# Designing a nanobody against a DUF2493 domain-containing protein

The target, a DUF2493 domain-containing protein: MKLIIAGSRNFTDYQKLKTECSQFLQGHKNIEIVSGGHYKGADRLGIQYAKEKGFNLIKFPAEWNKFGKAAGPKRNKEMARYADALIVFWDGKSKGTKSMINLAKKEGLKIKIIFYINQS

The starting nanobody, numbered sequentially along its chain: EVQLVESGGGLVQPGGSLRLSCAASGRIFSIYARAWYRQAPGKGRELVAGIIGVGLTEYADSVKGRFTISRDNAKNTLYLQMNSLRPEDTAVYYCAANHETYLELFEFRESYFKYWGQGTLVTVSS

The two are predicted to dock like this:
Amino acid sequence: MKLIIAGSRNFTDYQKLKTECSQFLQGHKNIEIVSGGHYKGADRLGIQYAKEKGFNLIKFPAEWNKFGKAAGPKRNKEMARYADALIVFWDGKSKGTKSMINLAKKEGLKIKIIFYINQS
Amino acid sequence: EVQLVESGGGLVQPGGSLRLSCAASGRIFSIYARAWYRQAPGKGRELVAGIIGVGLTEYADSVKGRFTISRDNAKNTLYLQMNSLRPEDTAVYYCAANHETYLELFEFRESYFKYWGQGTLVTVSS
Repeated sequence: MKLIIAGSRNFTDYQKLKTECSQFLQGHKNIEIVSGGHYKGADRLGIQYAKEKGFNLIKFPAEWNKFGKAAGPKRNKEMARYADALIVFWDGKSKGTKSMINLAKKEGLKIKIIFYINQS
Repeated sequence: EVQLVESGGGLVQPGGSLRLSCAASGRIFSIYARAWYRQAPGKGRELVAGIIGVGLTEYADSVKGRFTISRDNAKNTLYLQMNSLRPEDTAVYYCAANHETYLELFEFRESYFKYWGQGTLVTVSS
């Protein structure tokens, strides 16, 4: 099972991420966590989750210097083509997260959206 | 508890347009997914359109290109703009909502939604 863990950059609830990802992965074998590699938010917490659980981890960093503004969308499309599923932590507002969901839908991934309220 | 009230139904000629509204009241700050369903006489209730968050939308094939779902979160109101109406669009239209903290995209099934309005009748006839 290749699982993308993605979401908004202001998501900080590691315990929620841990609970939801572990429930989603229950009964699955050969777990690989797929990440955009961002240093904040759901990407960072997803990487932390992979390390804590000892799962394989693959990163798809955006090549901002090479592709400019298209780097994020291009990287997200590559992740969607590689993975089997997406779990995403979304405040319902982030356009980047909405775009990732749409790309995963086009590639036929299994998708779970976890909503949260930003408490800032 | 959430209460949903539809409005905007009525009689319209084929090819006409109508805009439905669904006002939500009660504990509404956690409503992430909303939908329009319809039920024609003698038929089961079917999905018309669904919306998640800031505009992740789904439409029944029979209404694509003619109907547009939208929401105004500040007013807690869901809309359905219905254009190029046909006699087969005649039905009672219901709005639906759920306040669950998660959604699988295939869960636009009727059983996912916990809150329903009472419905508004749309009649498309000469």

All structures and binding outcomes here are computed predictions, not measurements.

## L56W and L103F

Placing L56W in CDR2 and L103F in CDR3 gives a design that ranks lower than the starting nanobody, which remains the baseline. Both leucines become bulkier aromatics, but neither nanobody is placed reliably on the target, so contacts cannot explain the drop.

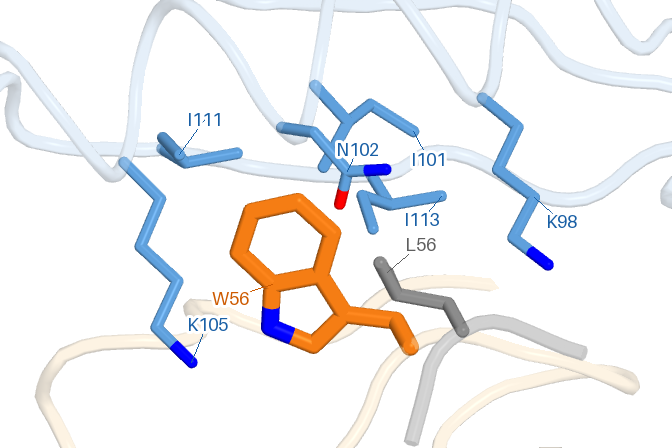
L56W near target K98, I101, N102 and K105, with the old side chain in gray, the new one in orange and target residues in blue. Throughout, dashed lines are the polar contacts of just the one model drawn; the discussion ignores those that don't recur across predictions.

## V54N and E58W

The CDR2 changes V54N and E58W are predicted to diminish binding. One adds polarity and the other trades a negative charge for a large ring. With the binding mode uncertain, the cause is unclear.

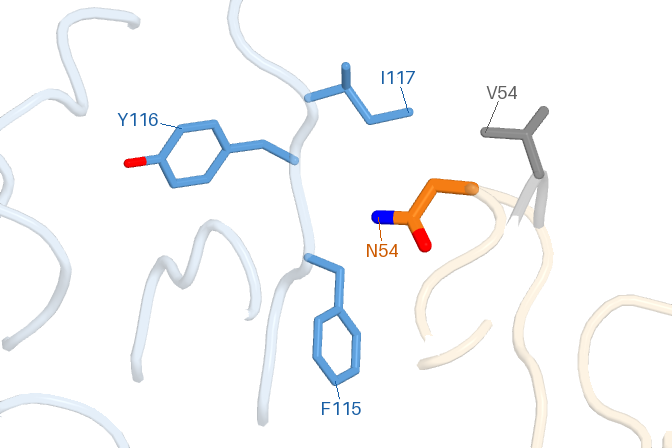
V54N beside target F115, Y116 and I117, with the old binder overlaid on the new pose.

## E100N

E100N leaves the ranking essentially unchanged and is not kept. It removes a negative charge from CDR3 without settling where the nanobody sits.

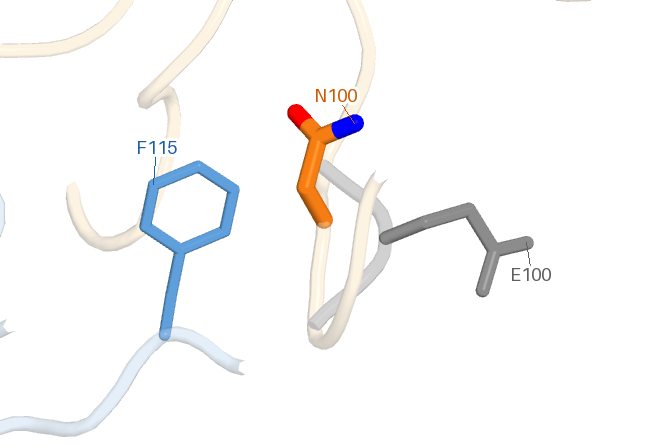
E100N with target F115.

## G53Q and L103F

With G53Q in CDR2 and L103F in CDR3, the design ranks lower. Both changes add bulk, and replacing glycine restricts the backbone, but there is still no dependable interface to interpret.

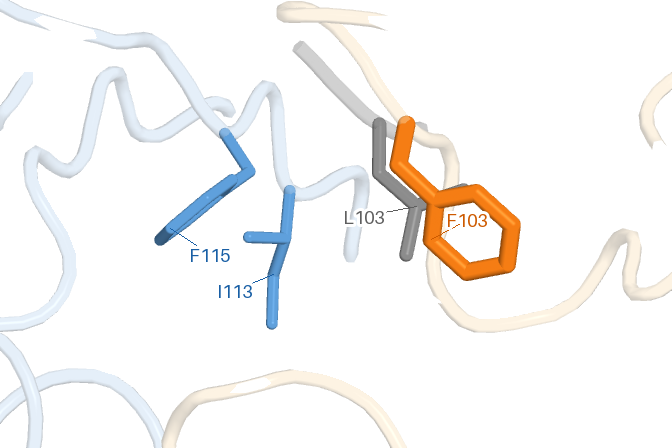
L103F near target I113 and F115, with the old binder superimposed on the new pose.

## Y32S and G53L

Predicted binding diminishes when Y32S in CDR1 accompanies G53L in CDR2. The placement remains uncertain. Both designs that replace binder G53 rank lower, though neither tests that position alone.

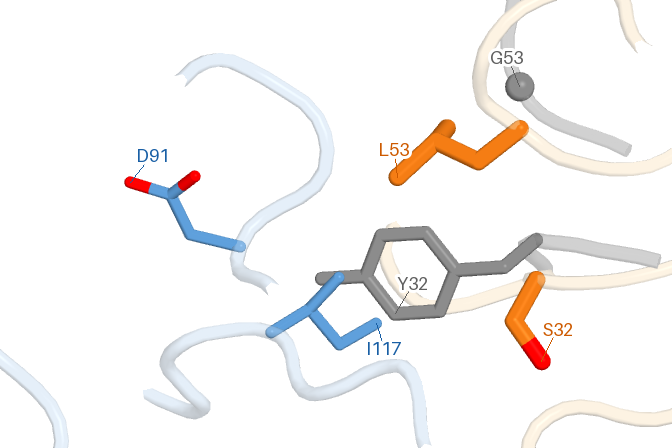
Y32S and G53L with target D91 and I117, the old binder overlaid on the new pose.

## I28T and F29S

Together, I28T and F29S rank about level with the baseline, so the starting sequence stays. Making these two CDR1 residues smaller and polar yields no convincing arrangement on the target.

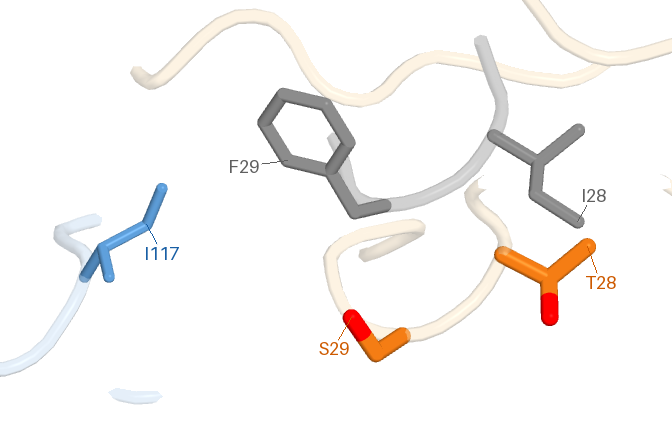
I28T and F29S with target I117.

## Y32F, E104Y and L105N

The combination of Y32F, E104Y and L105N ranks higher and becomes the baseline. A credible interface now appears. In CDR1, F32 lies against target D91, G92, F115, Y116 and I117. In CDR3, Y104 touches target F24, K110 and K112 and hydrogen-bonds to K110. Binder N105 bonds to the backbone of target I111 through both its own backbone and its side chain.

Removing the hydroxyl at position 32 may suit the nonpolar surface there, while asparagine's amide can satisfy a strand's exposed backbone groups. Because the changes arrive together, none earns the credit alone.

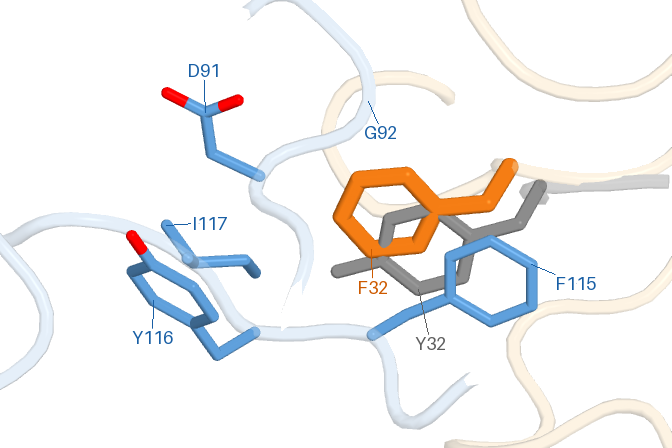
Y32F among target D91, G92, F115, Y116 and I117.

## S30G and N98G

S30G and N98G are predicted to boost binding, and both carry forward. CDR1 position 30 only grazes target I117 before and after, and CDR3 position 98 makes no lasting contact. Binder Y104 even loses its packing and hydrogen bond with target K110. The contacts do not explain the gain, although glycine's flexibility may help the loops fit.

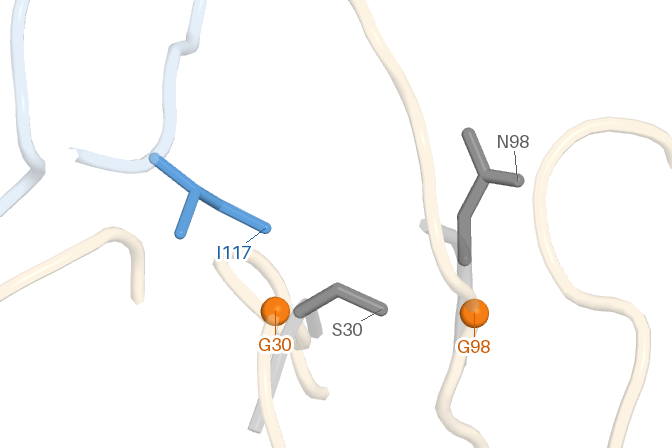
S30G and N98G with target I117.

## L103V and Y104H

The design with L103V and Y104H ranks far lower. In CDR3, V103 preserves leucine's backbone hydrogen bond to target I113 and its contact with F115. The smaller ring of H104 still meets target K112 but no longer reaches F24, and binder I52 separates from target W90. Reduced nonpolar packing is a plausible cause.

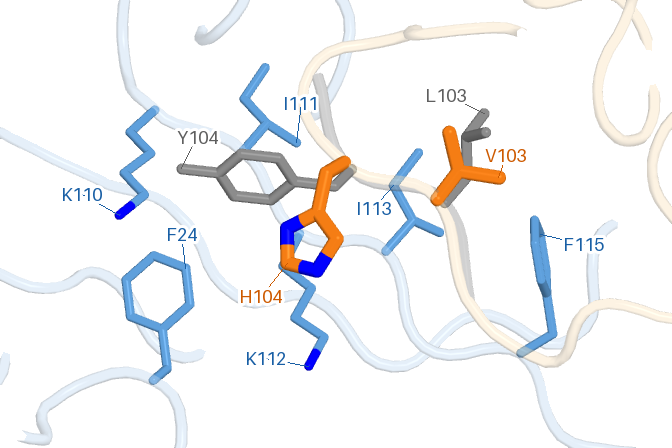
L103V and Y104H near target F24, K112, I113 and F115.

## Y102I

On its own, Y102I ranks higher and joins the baseline. The CDR3 tyrosine contacts target K112 and I114, whereas isoleucine keeps only K112. Meanwhile, binder T101 takes over from L103 in packing against target F115. The compact, beta-branched isoleucine favors an extended backbone, so it may help CDR3 lie along the target strand despite touching less of it.

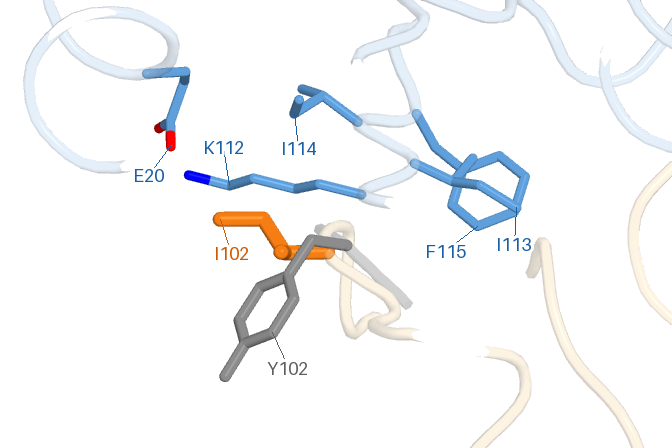
Y102I with target E20 and K112 through F115.

## F106D

F106D is predicted to diminish binding sharply. The CDR3 phenylalanine rests on I101 and K105 of a target helix, while aspartate holds no persistent contact. Other losses follow, including the hydrogen bond from binder Y104 to target K112, although binder L103 regains target F115.

A nearby lysine does not guarantee that an acid will fit. This site appears to need a nonpolar group covering the isoleucine and the lysine's hydrocarbon stem.

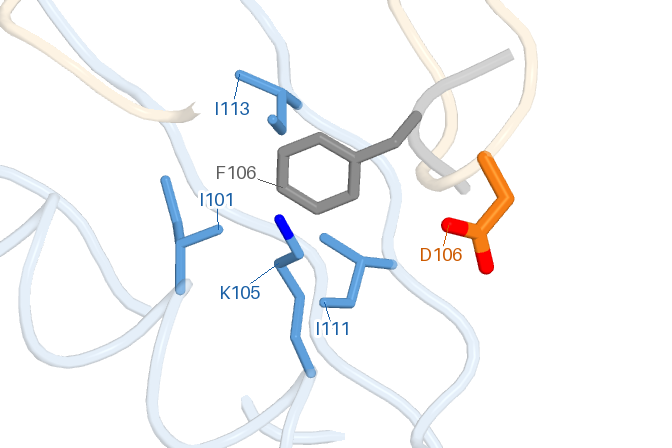
F106D near target I101, K105, I111 and I113.

## G53A, L103K and N105D

Combining G53A, L103K and N105D sends the ranking far lower. In the baseline, G53 brushes target W90 and G92, L103 lies against target I113, and N105 bonds to the backbone of target I111. The new design has no reliable placement at all.

Lysine brings charge to a nonpolar contact, and aspartate lacks asparagine's side-chain hydrogen-bond donor. Either could upset the strand pairing, and G53A may contribute too.

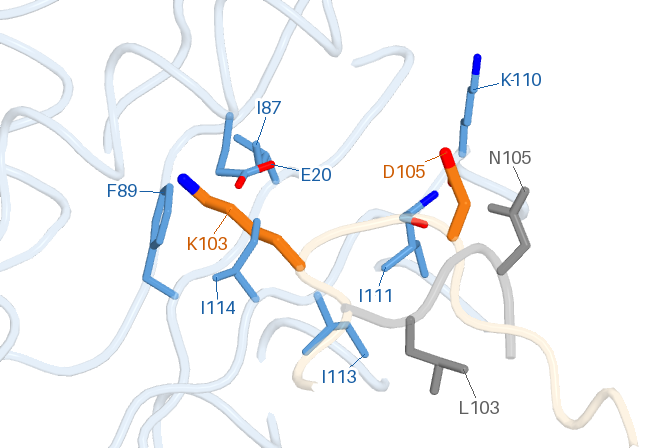
L103K and N105D near target K110, I111 and I113, with the variant overlaid on the earlier design's pose.

## L103F and N105I

L103F with N105I also ranks much lower. Both CDR3 positions keep their backbone hydrogen bonds, but F103 leans on target F115 instead of I113. Binder I105 gains packing with target I101, I111 and I113 while giving up the side-chain bond to I111.

Elsewhere, binder I102 gains target I114, but F32 loses target Y116, I52 loses target W90, and Y104 loses its hydrogen bond to target K112. The added hydrophobic contact apparently cannot make up for the disturbed fit.

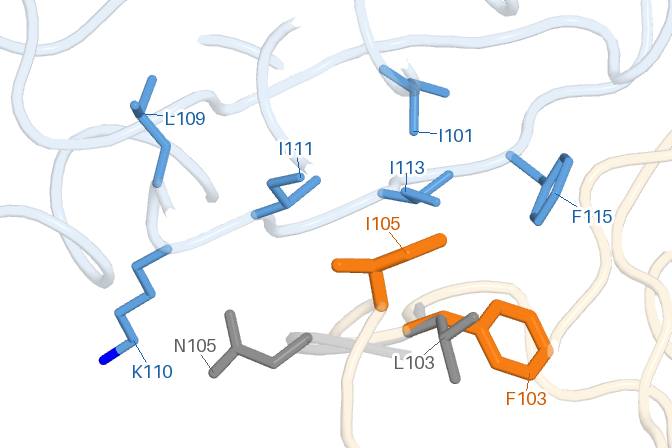
L103F and N105I with target I101, I111, I113 and F115.

## F32D

Predicted binding falls steeply with F32D alone. Phenylalanine covers target F115, Y116 and I117, whereas aspartate finds no stable partner. Binder I31 and E100 pick up contact with target F115 as T101 loses it, and CDR2 loses packing with target W90 and K98. The CDR1 ring seems to be an anchor that a small, charged side chain cannot replace.

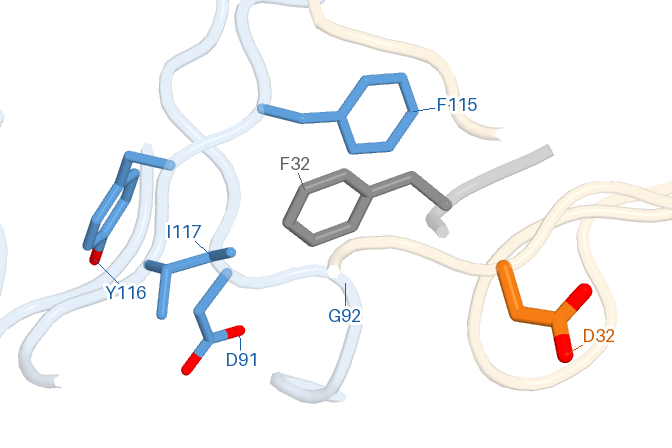
F32D beside target D91, G92, F115, Y116 and I117.

## F32N and Y104L

Pairing F32N with Y104L ranks far below the baseline. The changes remove the CDR1 ring that covers target F115 through I117 and the CDR3 tyrosine that hydrogen-bonds to target K112, and the binding mode becomes uncertain. This fits a need for a nonpolar ring at position 32, though Y104L may share the blame.

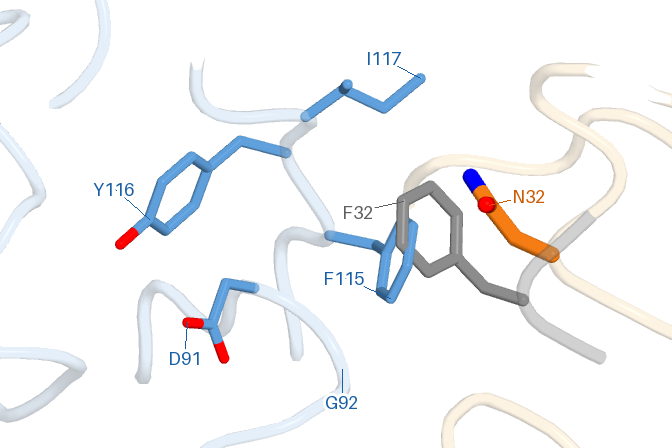
F32N with target D91, G92 and F115 through I117.

## T101F and Y104E

The CDR3 changes T101F and Y104E are predicted to diminish binding greatly. Like threonine, F101 touches target F115 and bonds to its backbone. Binder E104 stays against target K112, with a salt bridge replacing tyrosine's hydrogen bond, while binder T57 loses its backbone bond to target K105.

These differences do not readily explain so large a drop. The salt bridge may fail to repay the cost of stripping water from its charges.

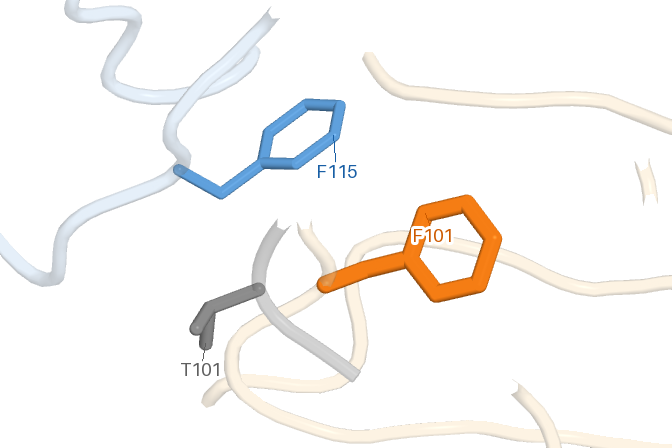
T101F beside target F115.

## I52M and L103V

With I52M and L103V, the design ranks far lower. In CDR2, I52 spans target W90 and F115, but methionine retains only F115. The shorter V103 keeps its backbone bond to target I113 and loses the packing there. Contacts from binder F32 to target Y116 and from binder T57 to target K105 also disappear. Since both replacements are hydrophobic, the result suggests that side-chain shape matters too.

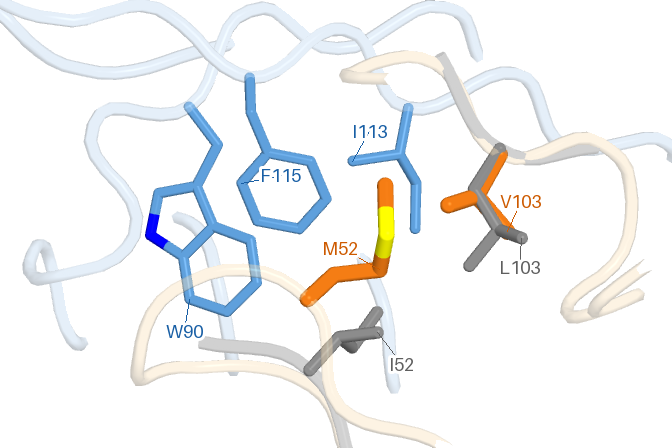
I52M and L103V with target W90, I113 and F115.

## A33V and L56I

A33V and L56I are predicted to boost binding, and both are kept. In CDR1, valine reaches target F115, where alanine makes no consistent contact. In CDR2, I56 has the same target partners as leucine: W90, K98, I101 and N102. Binder F32 exchanges target Y116 for G92, and binder F106 adds target I111. Fuller packing around target F115 may explain the gain, but neither change is tested alone.

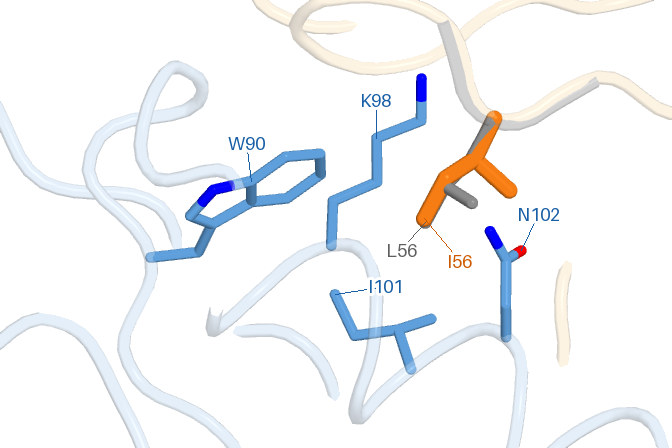
L56I among target W90, K98, I101 and N102.

## The final design

The best design carries S30G, Y32F, A33V, L56I, N98G, Y102I, E104Y and L105N. It ranks far higher than the start and has a confidently predicted interface.

Its sequence: EVQLVESGGGLVQPGGSLRLSCAASGRIFGIFVRAWYRQAPGKGRELVAGIIGVGITEYADSVKGRFTISRDNAKNTLYLQMNSLRPEDTAVYYCAAGHETILYNFEFRESYFKYWGQGTLVTVSS

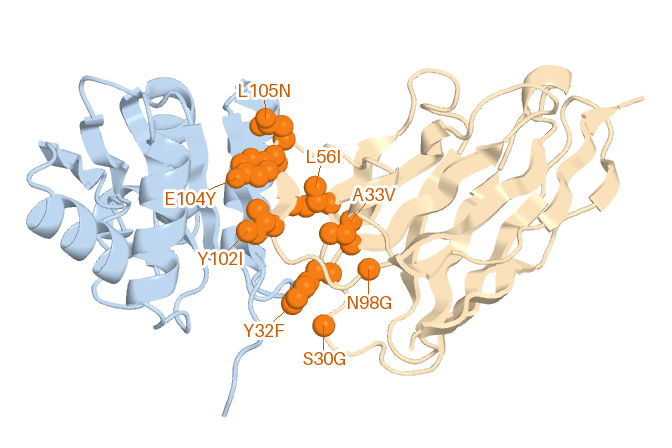
The final complex, with the target in pale blue, the binder in pale orange and side chains that differ from the start as orange spheres.

## What this target wants from a binder

The predictions favor a CDR3 that pairs with the target strand, with backbone hydrogen bonds from binder T101, L103 and N105 to target F115, I113 and I111, respectively. Along this stretch they prefer isoleucine to tyrosine at 102, and the best design keeps leucine at 103 for packing, tyrosine at 104 against target K112, and a hydrogen-bonding amide at 105.

Around the strand, they favor closely fitted nonpolar side chains. Binder F32 covers target F115 and I117, with V33 alongside, and binder F106 covers target I101, K105 and I111. Branched I52 and I56 in CDR2 meet target W90. Backbone bonds from binder V54 to target G92 and from T57 to target K105 add polar support, as does a salt bridge from binder E58 to that lysine.

The clearest thing to avoid is aspartate in place of the ring at binder 32 or 106, since each change alone greatly diminishes predicted binding. Replacing binder I52, G53, T101, L103, Y104 or N105 also looks unfavorable, though that evidence comes only from combined changes.